# Interface mutations in a minibinder against a DUF6948 protein

The target is a DUF6948 domain-containing protein from Caulobacteraceae, possibly a single domain of it. The site combines a largely hydrophobic patch of strands and helix with loops that present arginines, a tryptophan and exposed backbone.

Target sequence: MGENATITGEAHGLVLVVADRGFVWVGETVTTPDWVEIKNARCVRRWGTTKGLNQLAIEGPQSSTQLDAPADLKVSRKALIAIIPCEAEKWAA

Starting binder, 91 residues: DLSEYDILWLESSLDYLIEEAEKEGEKEFVAILKAARKDKKNWSKYYNIIEELIASFSNYFDEEASEKERKQALKDIIKLMKKLKKLIAAQ

Co-folded model of the target and the binder:
């Protein structure tokens, strides 16, 4: 075996992670076969958008968007529903 | 029009809400949620209510929530369910 060469996560950059039970997180995301690893993950409590999650990803947080404090998070790959790429410029505030 | 991502979120969220309402024995809520689940052509109209219901369920099941916070979450759920029922009936 030796090194950890077979376990390299797929990097997705900044994304919205849609998971089961209606959870949505935003953060820098890497997926492995077993996990969705989200750096500085913030739970999205309110989208604050009129056109859903894709608008949130592309346009960034709005004045009524509600995000929890960031924390590193791992979510089971089995709970993953979708990964939505974010426009990083719109989320850099 | 809803994106594929929003459709996936709604499918998963409605299925979850139905399951939880069934566990609670809330037969009227189950009926309302199933009606919304089947009425896909109007999901854009129900979306915001479903988003709010998910947030209220999250608050209700939060392990760190106080009894007061859980009671408030339940009141919010009841209000949202009434609103959803009216919106379905209007279609």
């Amino acid at each position: 075996m030796g090194e950890n060469a077979t376990i390299t996560g797929e990097a997705h950059g900044l994304v919205l992670v849609v998971a089961d039970r209606g959870f949505v997180w935003v953060g820098e995301t890497v997926t492995t076969p077993d996990w969705v690893e989200i750096k500085n993950a913030r739970c999205v409590r309110r989208w604050g958008t009129t056109k859903g999650l894709n608008q949130l990803a592309i346009e960034g947080p709005q004045s009524s968007t509600q995000l929890d404090a960031p924390a590193d998070l791992k979510v089971s790959r089995k709970a993953l529903i979708a990964i939505i790429p974010c426009e990083a410029e719109k989320w850099a505030a | 029009d809803l994106s594929e991502y929003d459709i996936l979120w709604l499918e998963s969220s409605l299925d979850y809400l139905i399951e939880e309402a069934e566990k609670e024995g809330e037969k009227e809520f189950v009926a309302i949620l199933k009606a919304a689940r089947k009425d896909k052509k109007n999901w854009s109209k129900y979306y915001n209510i479903i988003e709010e219901l998910i947030a209220s369920f999250s608050n209700y099941f939060d392990e760190e929530a106080s009894e007061k916070e859980r009671k408030q979450a339940l009141k919010d759920i009841i209000k949202l369910m009434k609103k959803l029922k009216k919106l379905i009936a209007a279609q």

All structures and binding outcomes here are computed rather than measured. Each design mutates the parent sequence, meaning the best binder sequence up to that point.

Initially, binder helix 1 sets Trp9 against target Val18, Gly22, Trp47 and Leu53, while helix 3 runs past target Trp47, Gly22 and Arg45.

## Helix 3 and the edges of the site

A design with Y16Q, E51S and I54M is a much poorer predicted binder than the start. In the parent sequence, binder Tyr16 rests on target Arg21, binder Ile54 rests on target Gly22, and binder Glu51 hydrogen-bonds to the backbone of target Trp47. The mutant cannot be placed reliably, and the three effects cannot be separated.

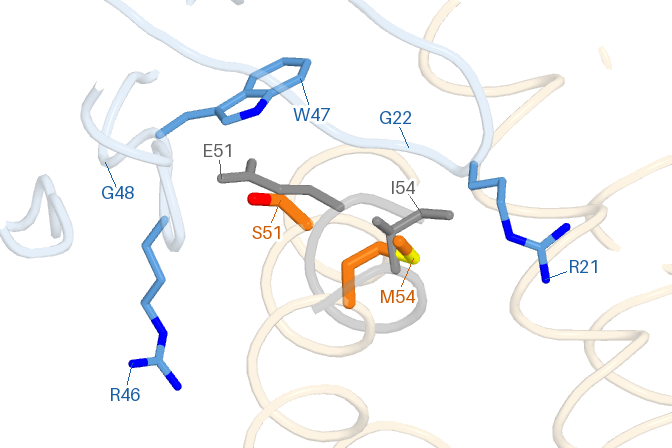
E51S and I54M near target Gly22 and Trp47, with old side chains gray, new ones orange and target residues blue. In every panel, a dashed line is a polar contact in that particular model; only those that persist from model to model count as bonds in the text.

With Y47I, the design is expected to be a stronger binder and becomes the parent sequence. Binder Ile47 still lies against target Trp47 but lacks the tyrosine's hydrogen bond to it. The contacts do not explain the gain.

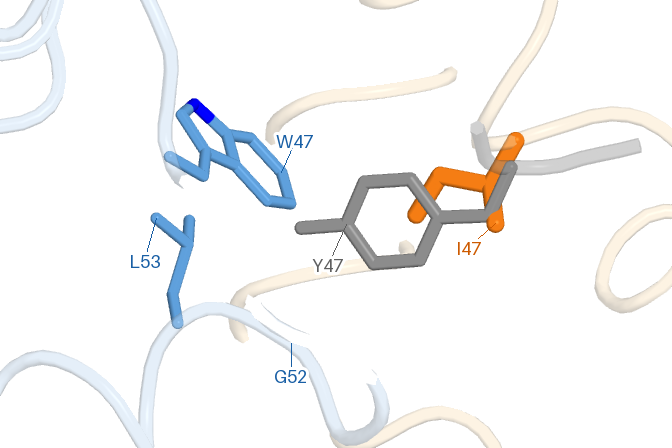
Y47I beside target Trp47, Gly52 and Leu53.

Combining E51K, I54L and D62N gives a far poorer predicted binder. Binder Lys51 touches target Trp47 without bonding to its backbone, and binder Leu54 only grazes target Arg21 and Gly22. Binder position 62 makes no lasting contact either way. Lysine cannot accept a hydrogen bond as glutamate does, which may contribute.

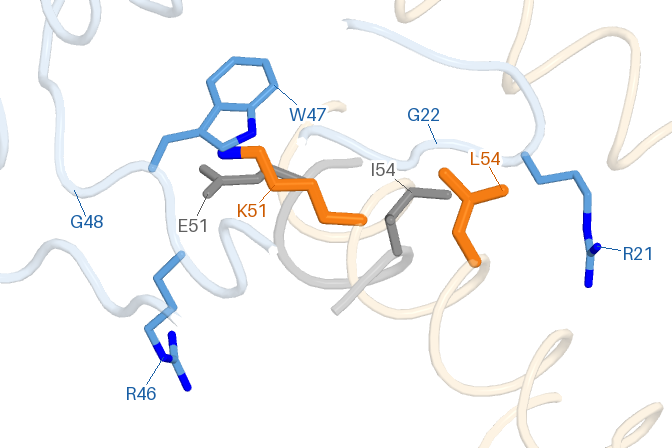
E51K and I54L near target Arg21, Gly22 and Trp47.

E52D yields a comparable predicted binder and is not retained. Binder Asp52 forms a salt bridge with target Arg46, which the glutamate only brushed. Such pairs often gain little when they must compete with water.

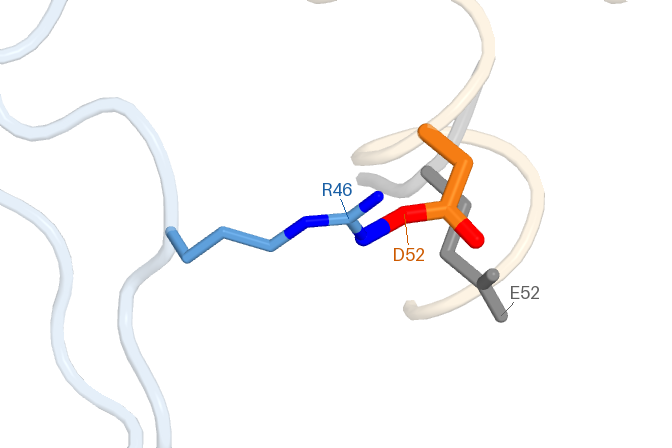
E52D beside target Arg46.

The D15N design is expected to be about as strong a binder as the parent sequence, which stays. Neither side chain at binder position 15 steadily engages the target.

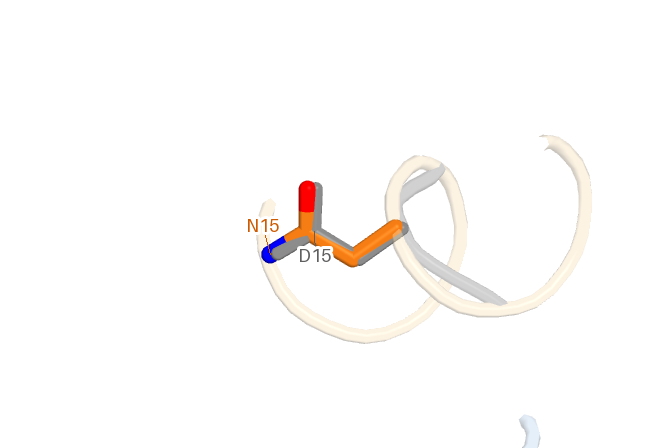
D15N, with no target residue near enough to draw.

Together, Y5D, I47Y and S58H make a better predicted binder, and all are carried forward. Binder His58 hydrogen-bonds to the backbone of target Arg21 and leans on target Phe23, whereas serine merely skimmed target Arg45. Binder Tyr47 recovers its bond to target Trp47. Binder Asp5 keeps contact with target Ile84 but leaves target Asn54 and Ala82, and binder Ser3 gains a hydrogen bond to that asparagine. The histidine's reach is a plausible benefit, though this design does not isolate it.

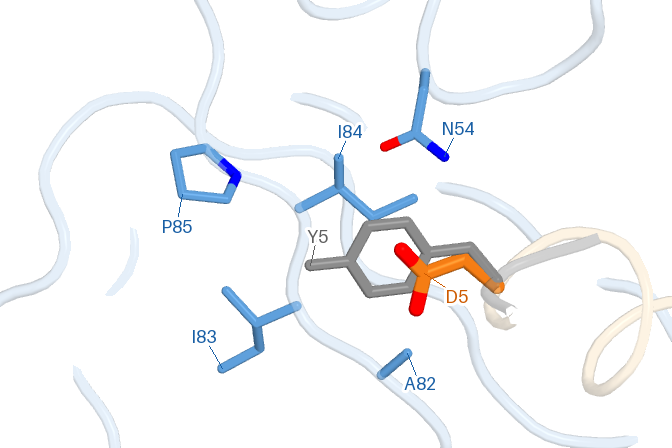
Y5D near target Asn54, Ala82 and Ile84.

## Around the target's Trp47 loop

The design bearing E51W, E52S and H58V is expected to be a much weaker binder. It sits differently on the target, with binder Trp51 against target Phe23, Cys43 and Arg45. The bonds from binder positions 51 and 58 to the target backbone disappear, although binder Val58 touches target Arg21. Binder Ser52 has no steady partner. Losing these polar anchors may let the binder shift.

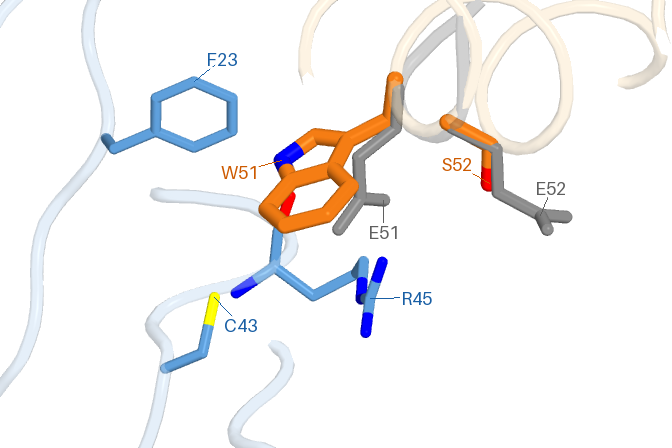
E51W and E52S near target Phe23, Cys43 and Arg45, with the old binder overlaid on the new pose.

D5E, W9Y and E51S produce a far poorer predicted binder. Binder Tyr9 stays in the hydrophobic patch but loses contact with target Leu53 and the bond to the backbone of target Gly22. Binder Ser51 and Tyr47 both lack their former hydrogen bonds to target Trp47. An added contact between binder Glu5 and target Ala82 evidently does not compensate.

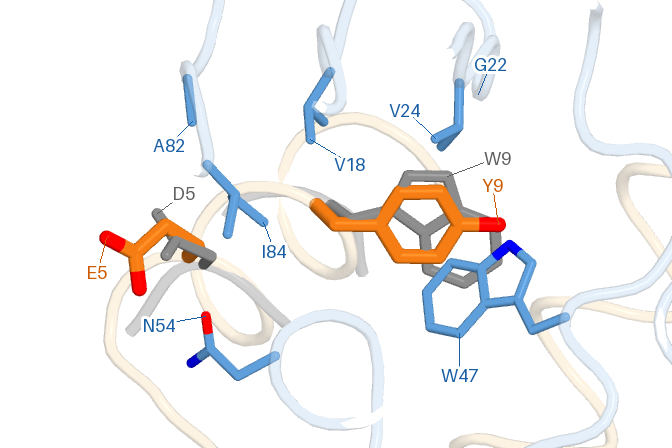
W9Y and D5E near target Val18, Gly22, Trp47 and Ile84.

E51L alone makes a much poorer predicted binder. Leucine preserves packing against target Trp47 but cannot bond to its backbone, and the hydrogen bond from binder Tyr47 also goes. This suggests that the carboxylate of binder Glu51 holds the loop in a way that nonpolar contact cannot.

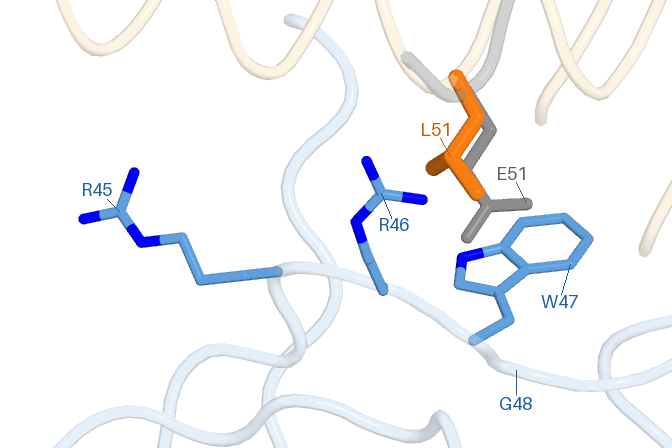
E51L beside target Arg45, Arg46, Trp47 and Gly48.

With S13L, E51Y and N59D, the design is expected to be a far weaker binder. Binder Tyr51 bonds to the backbone of target Gly48 instead of target Trp47, while binder Leu13 only brushes target Arg21 and Gly22. Binder Asp59 and Asp62 gain salt bridges to target Arg46 and Arg45, respectively. However, binder Trp9 loses its hold on target Gly22, and binder Asp6 leaves target Gly52, so the new contacts seem to come at the expense of helix 1.

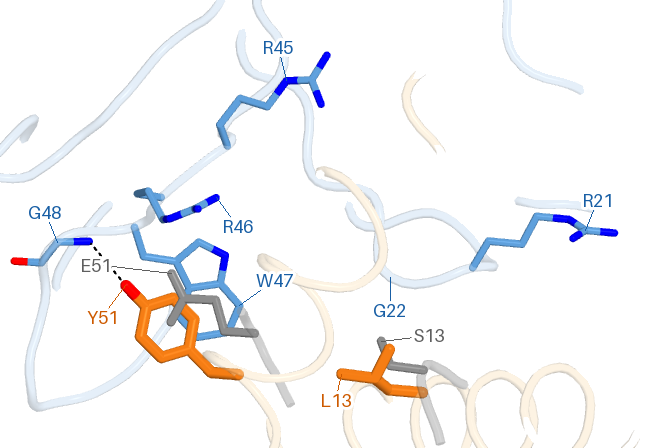
E51Y and S13L near target Arg21, Gly22, Trp47 and Gly48.

On the current parent sequence, E52D gives an essentially equivalent predicted binder and is not kept. The salt bridge to target Arg46 forms again without evident benefit.

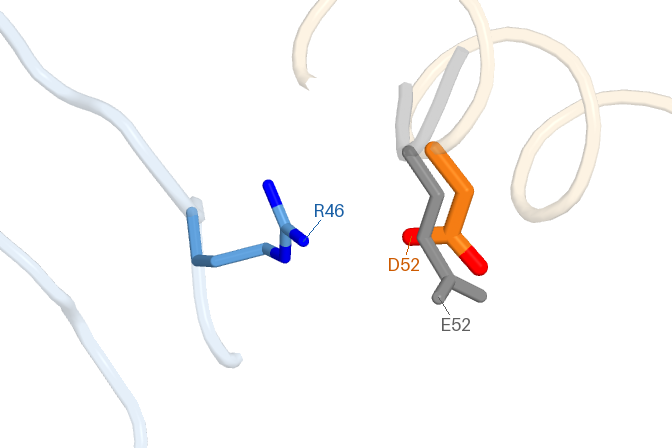
E52D next to target Arg46.

## The target's Arg21–Gly22 turn and its surroundings

The S13E design is a much poorer predicted binder, with no reliable placement on the target. Binder Ser13 lies just within reach of target Gly22, so there may be little room for a longer, charged side chain.

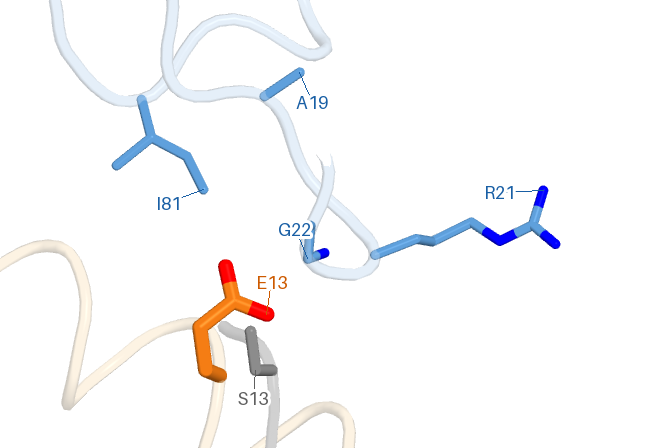
S13E near target Ala19, Arg21, Gly22 and Ile81.

A design combining E52D, I54N and N59I is expected to be a stronger binder and becomes the parent sequence. Binder Asn54 keeps the isoleucine's contact with target Gly22 and adds a hydrogen bond to its backbone. Binder Ser12 now bonds to the backbone of target Ala19, Arg21 and Gly22. Binder Asp52 pairs with target Arg46, and binder Ile59 has no steady contact. Because E52D alone was neutral, the polar network at the turn is the likelier source of the gain, although I54N is not tested separately.

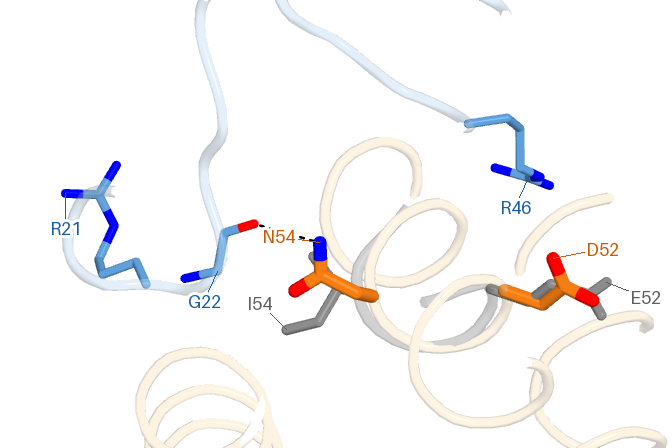
I54N and E52D near target Arg21, Gly22 and Arg46.

D5E, Y47R and A55G give a poorer predicted binder. Binder Glu5 reproduces the aspartate's contacts. Binder Arg47 still lies on target Trp47 but bonds instead to the backbone of target Thr49. Binder Gly55 gives up light contact with target Arg45 and Arg46, and glycine's flexibility may also loosen helix 3.

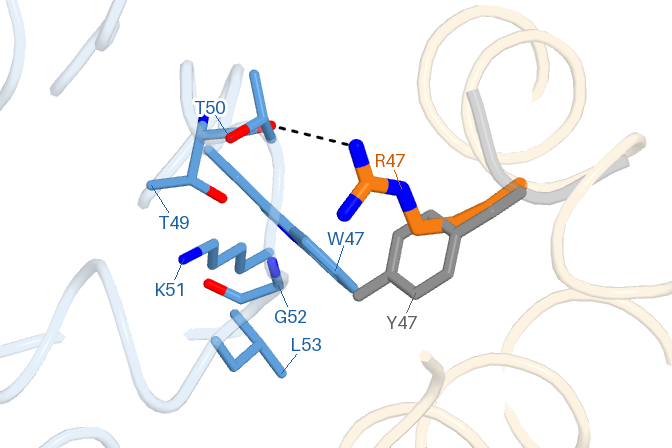
Y47R near target Trp47, Thr49 and Gly52.

With H58D alone, the design is expected to be a much weaker binder. No dependable complex emerges. Aspartate presumably replaces neither the histidine's bond to the backbone of target Arg21 nor its ring contact with target Phe23, and the nearby target arginines do not rescue it.

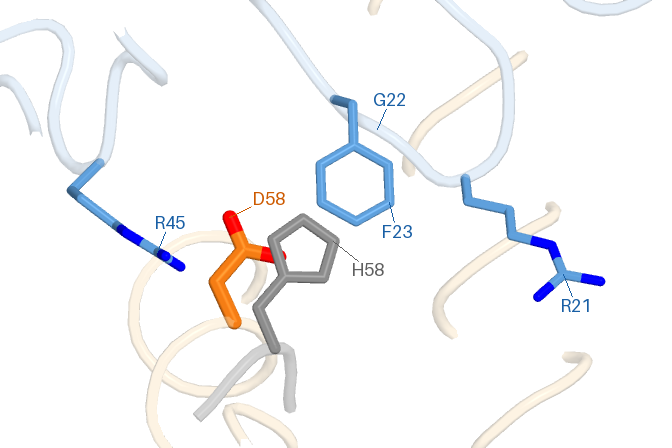
H58D near target Arg21, Phe23 and Arg45.

## The hydrophobic patch and target Phe23

Introducing D5S, W9Y and Y16F results in a far poorer predicted binder. Binder Tyr9 touches the same residues as tryptophan but lacks the bond to the backbone of target Gly22. Binder Ser3 and Ser5 no longer bond to target Asn54, and binder Ser12 loses its bonds to target Ala19 and Arg21. Binder Phe16 remains against target Arg21. With packing largely intact, the missing hydrogen bonds are the probable cost.

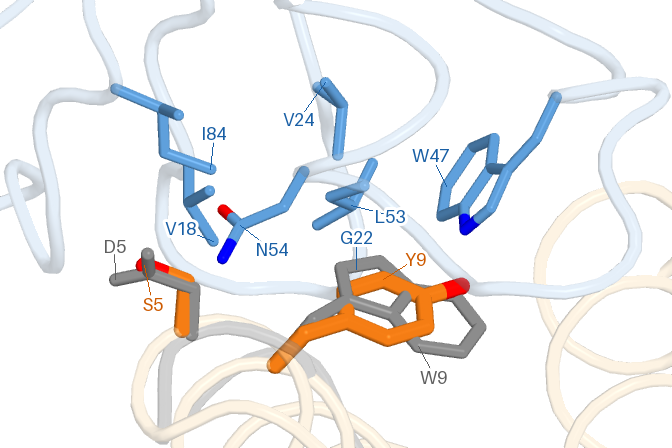
W9Y and D5S near target Val18, Gly22, Trp47, Asn54 and Ile84.

The D6L, W9Y and Y47W design is expected to be a much weaker binder. Binder Leu6 meets target Trp47, abandoning the aspartate's contact with target Gly52 and its bond to the backbone of target Leu53. The binder's new Trp47 lies against target Trp47 and Gly52 without a hydrogen bond. Binder positions 9, 12 and 54 all lose their bonds to target Gly22. Added hydrophobic bulk appears to be a poor substitute, though no single mutation can be blamed.

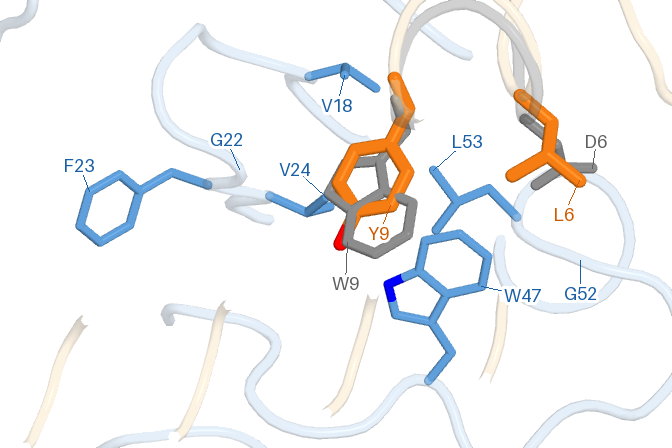
W9Y and D6L near target Gly22, Trp47, Gly52 and Leu53.

H58V by itself gives a far poorer predicted binder. Valine retains contact with target Phe23 but cannot bond to the backbone of target Arg21, and binder Asn54 switches its bond from target Gly22 to target Arg21. Taken with H58D, this suggests that the position needs both packing and hydrogen bonding.

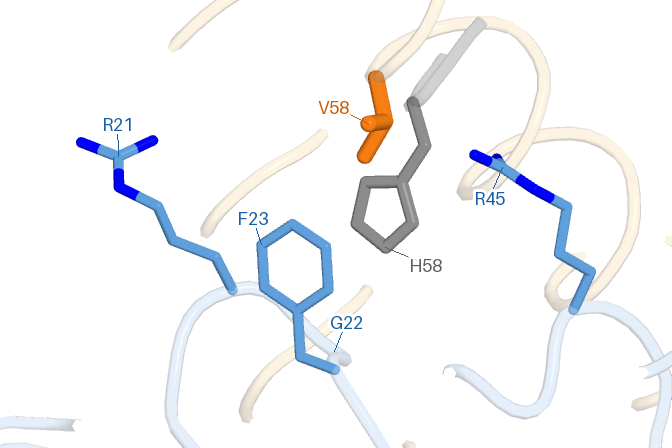
H58V beside target Arg21, Gly22 and Phe23.

## The whole interface

The best design carries Y5D, E52D, I54N, S58H and N59I, with binder Tyr47 restored. It is expected to be a much stronger binder than the start, and its interface is modelled with confidence.

Final sequence: DLSEDDILWLESSLDYLIEEAEKEGEKEFVAILKAARKDKKNWSKYYNIIEDLNASFHIYFDEEASEKERKQALKDIIKLMKKLKKLIAAQ

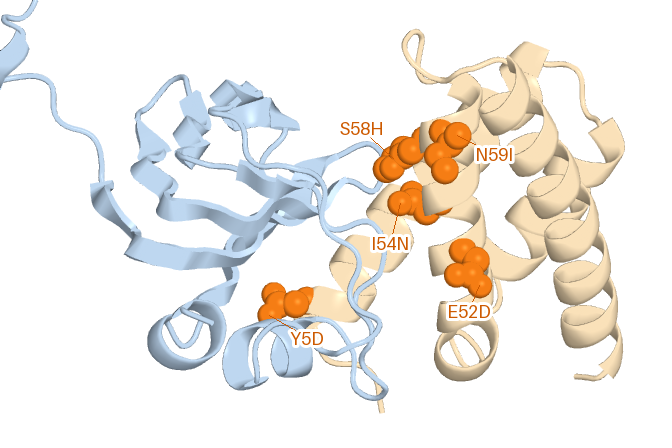
The final complex, with the target pale blue, the binder pale orange and side chains that differ from the start as orange spheres.

The predictions favor a binder that covers the hydrophobic patch while hydrogen-bonding to the exposed backbone around it. On helix 1, binder Trp9 does both, filling the patch and bonding to target Gly22. Small polar residues flank it: binder Ser12 at the turn, binder Asp6 at target Leu53, and binder Ser3 and Asp5 at target Asn54. Binder Leu8 and Tyr16 add packing against target Ile81 and Arg21, respectively.

On helix 3, single mutations give the clearest support to binder Glu51, a carboxylate for the backbone of target Trp47, and binder His58, a polar ring for target Arg21 and Phe23. An amide at binder position 54 appears to suit target Gly22, and binder position 47 accepts tyrosine or isoleucine. A salt bridge to target Arg46 adds little alone.

The predictions disfavor replacing binder Glu51 or His58, placing glutamate at binder position 13, and trading bonds to the target backbone for hydrophobic bulk. Tyrosine at binder position 9 also fares badly, though it appears only alongside other mutations.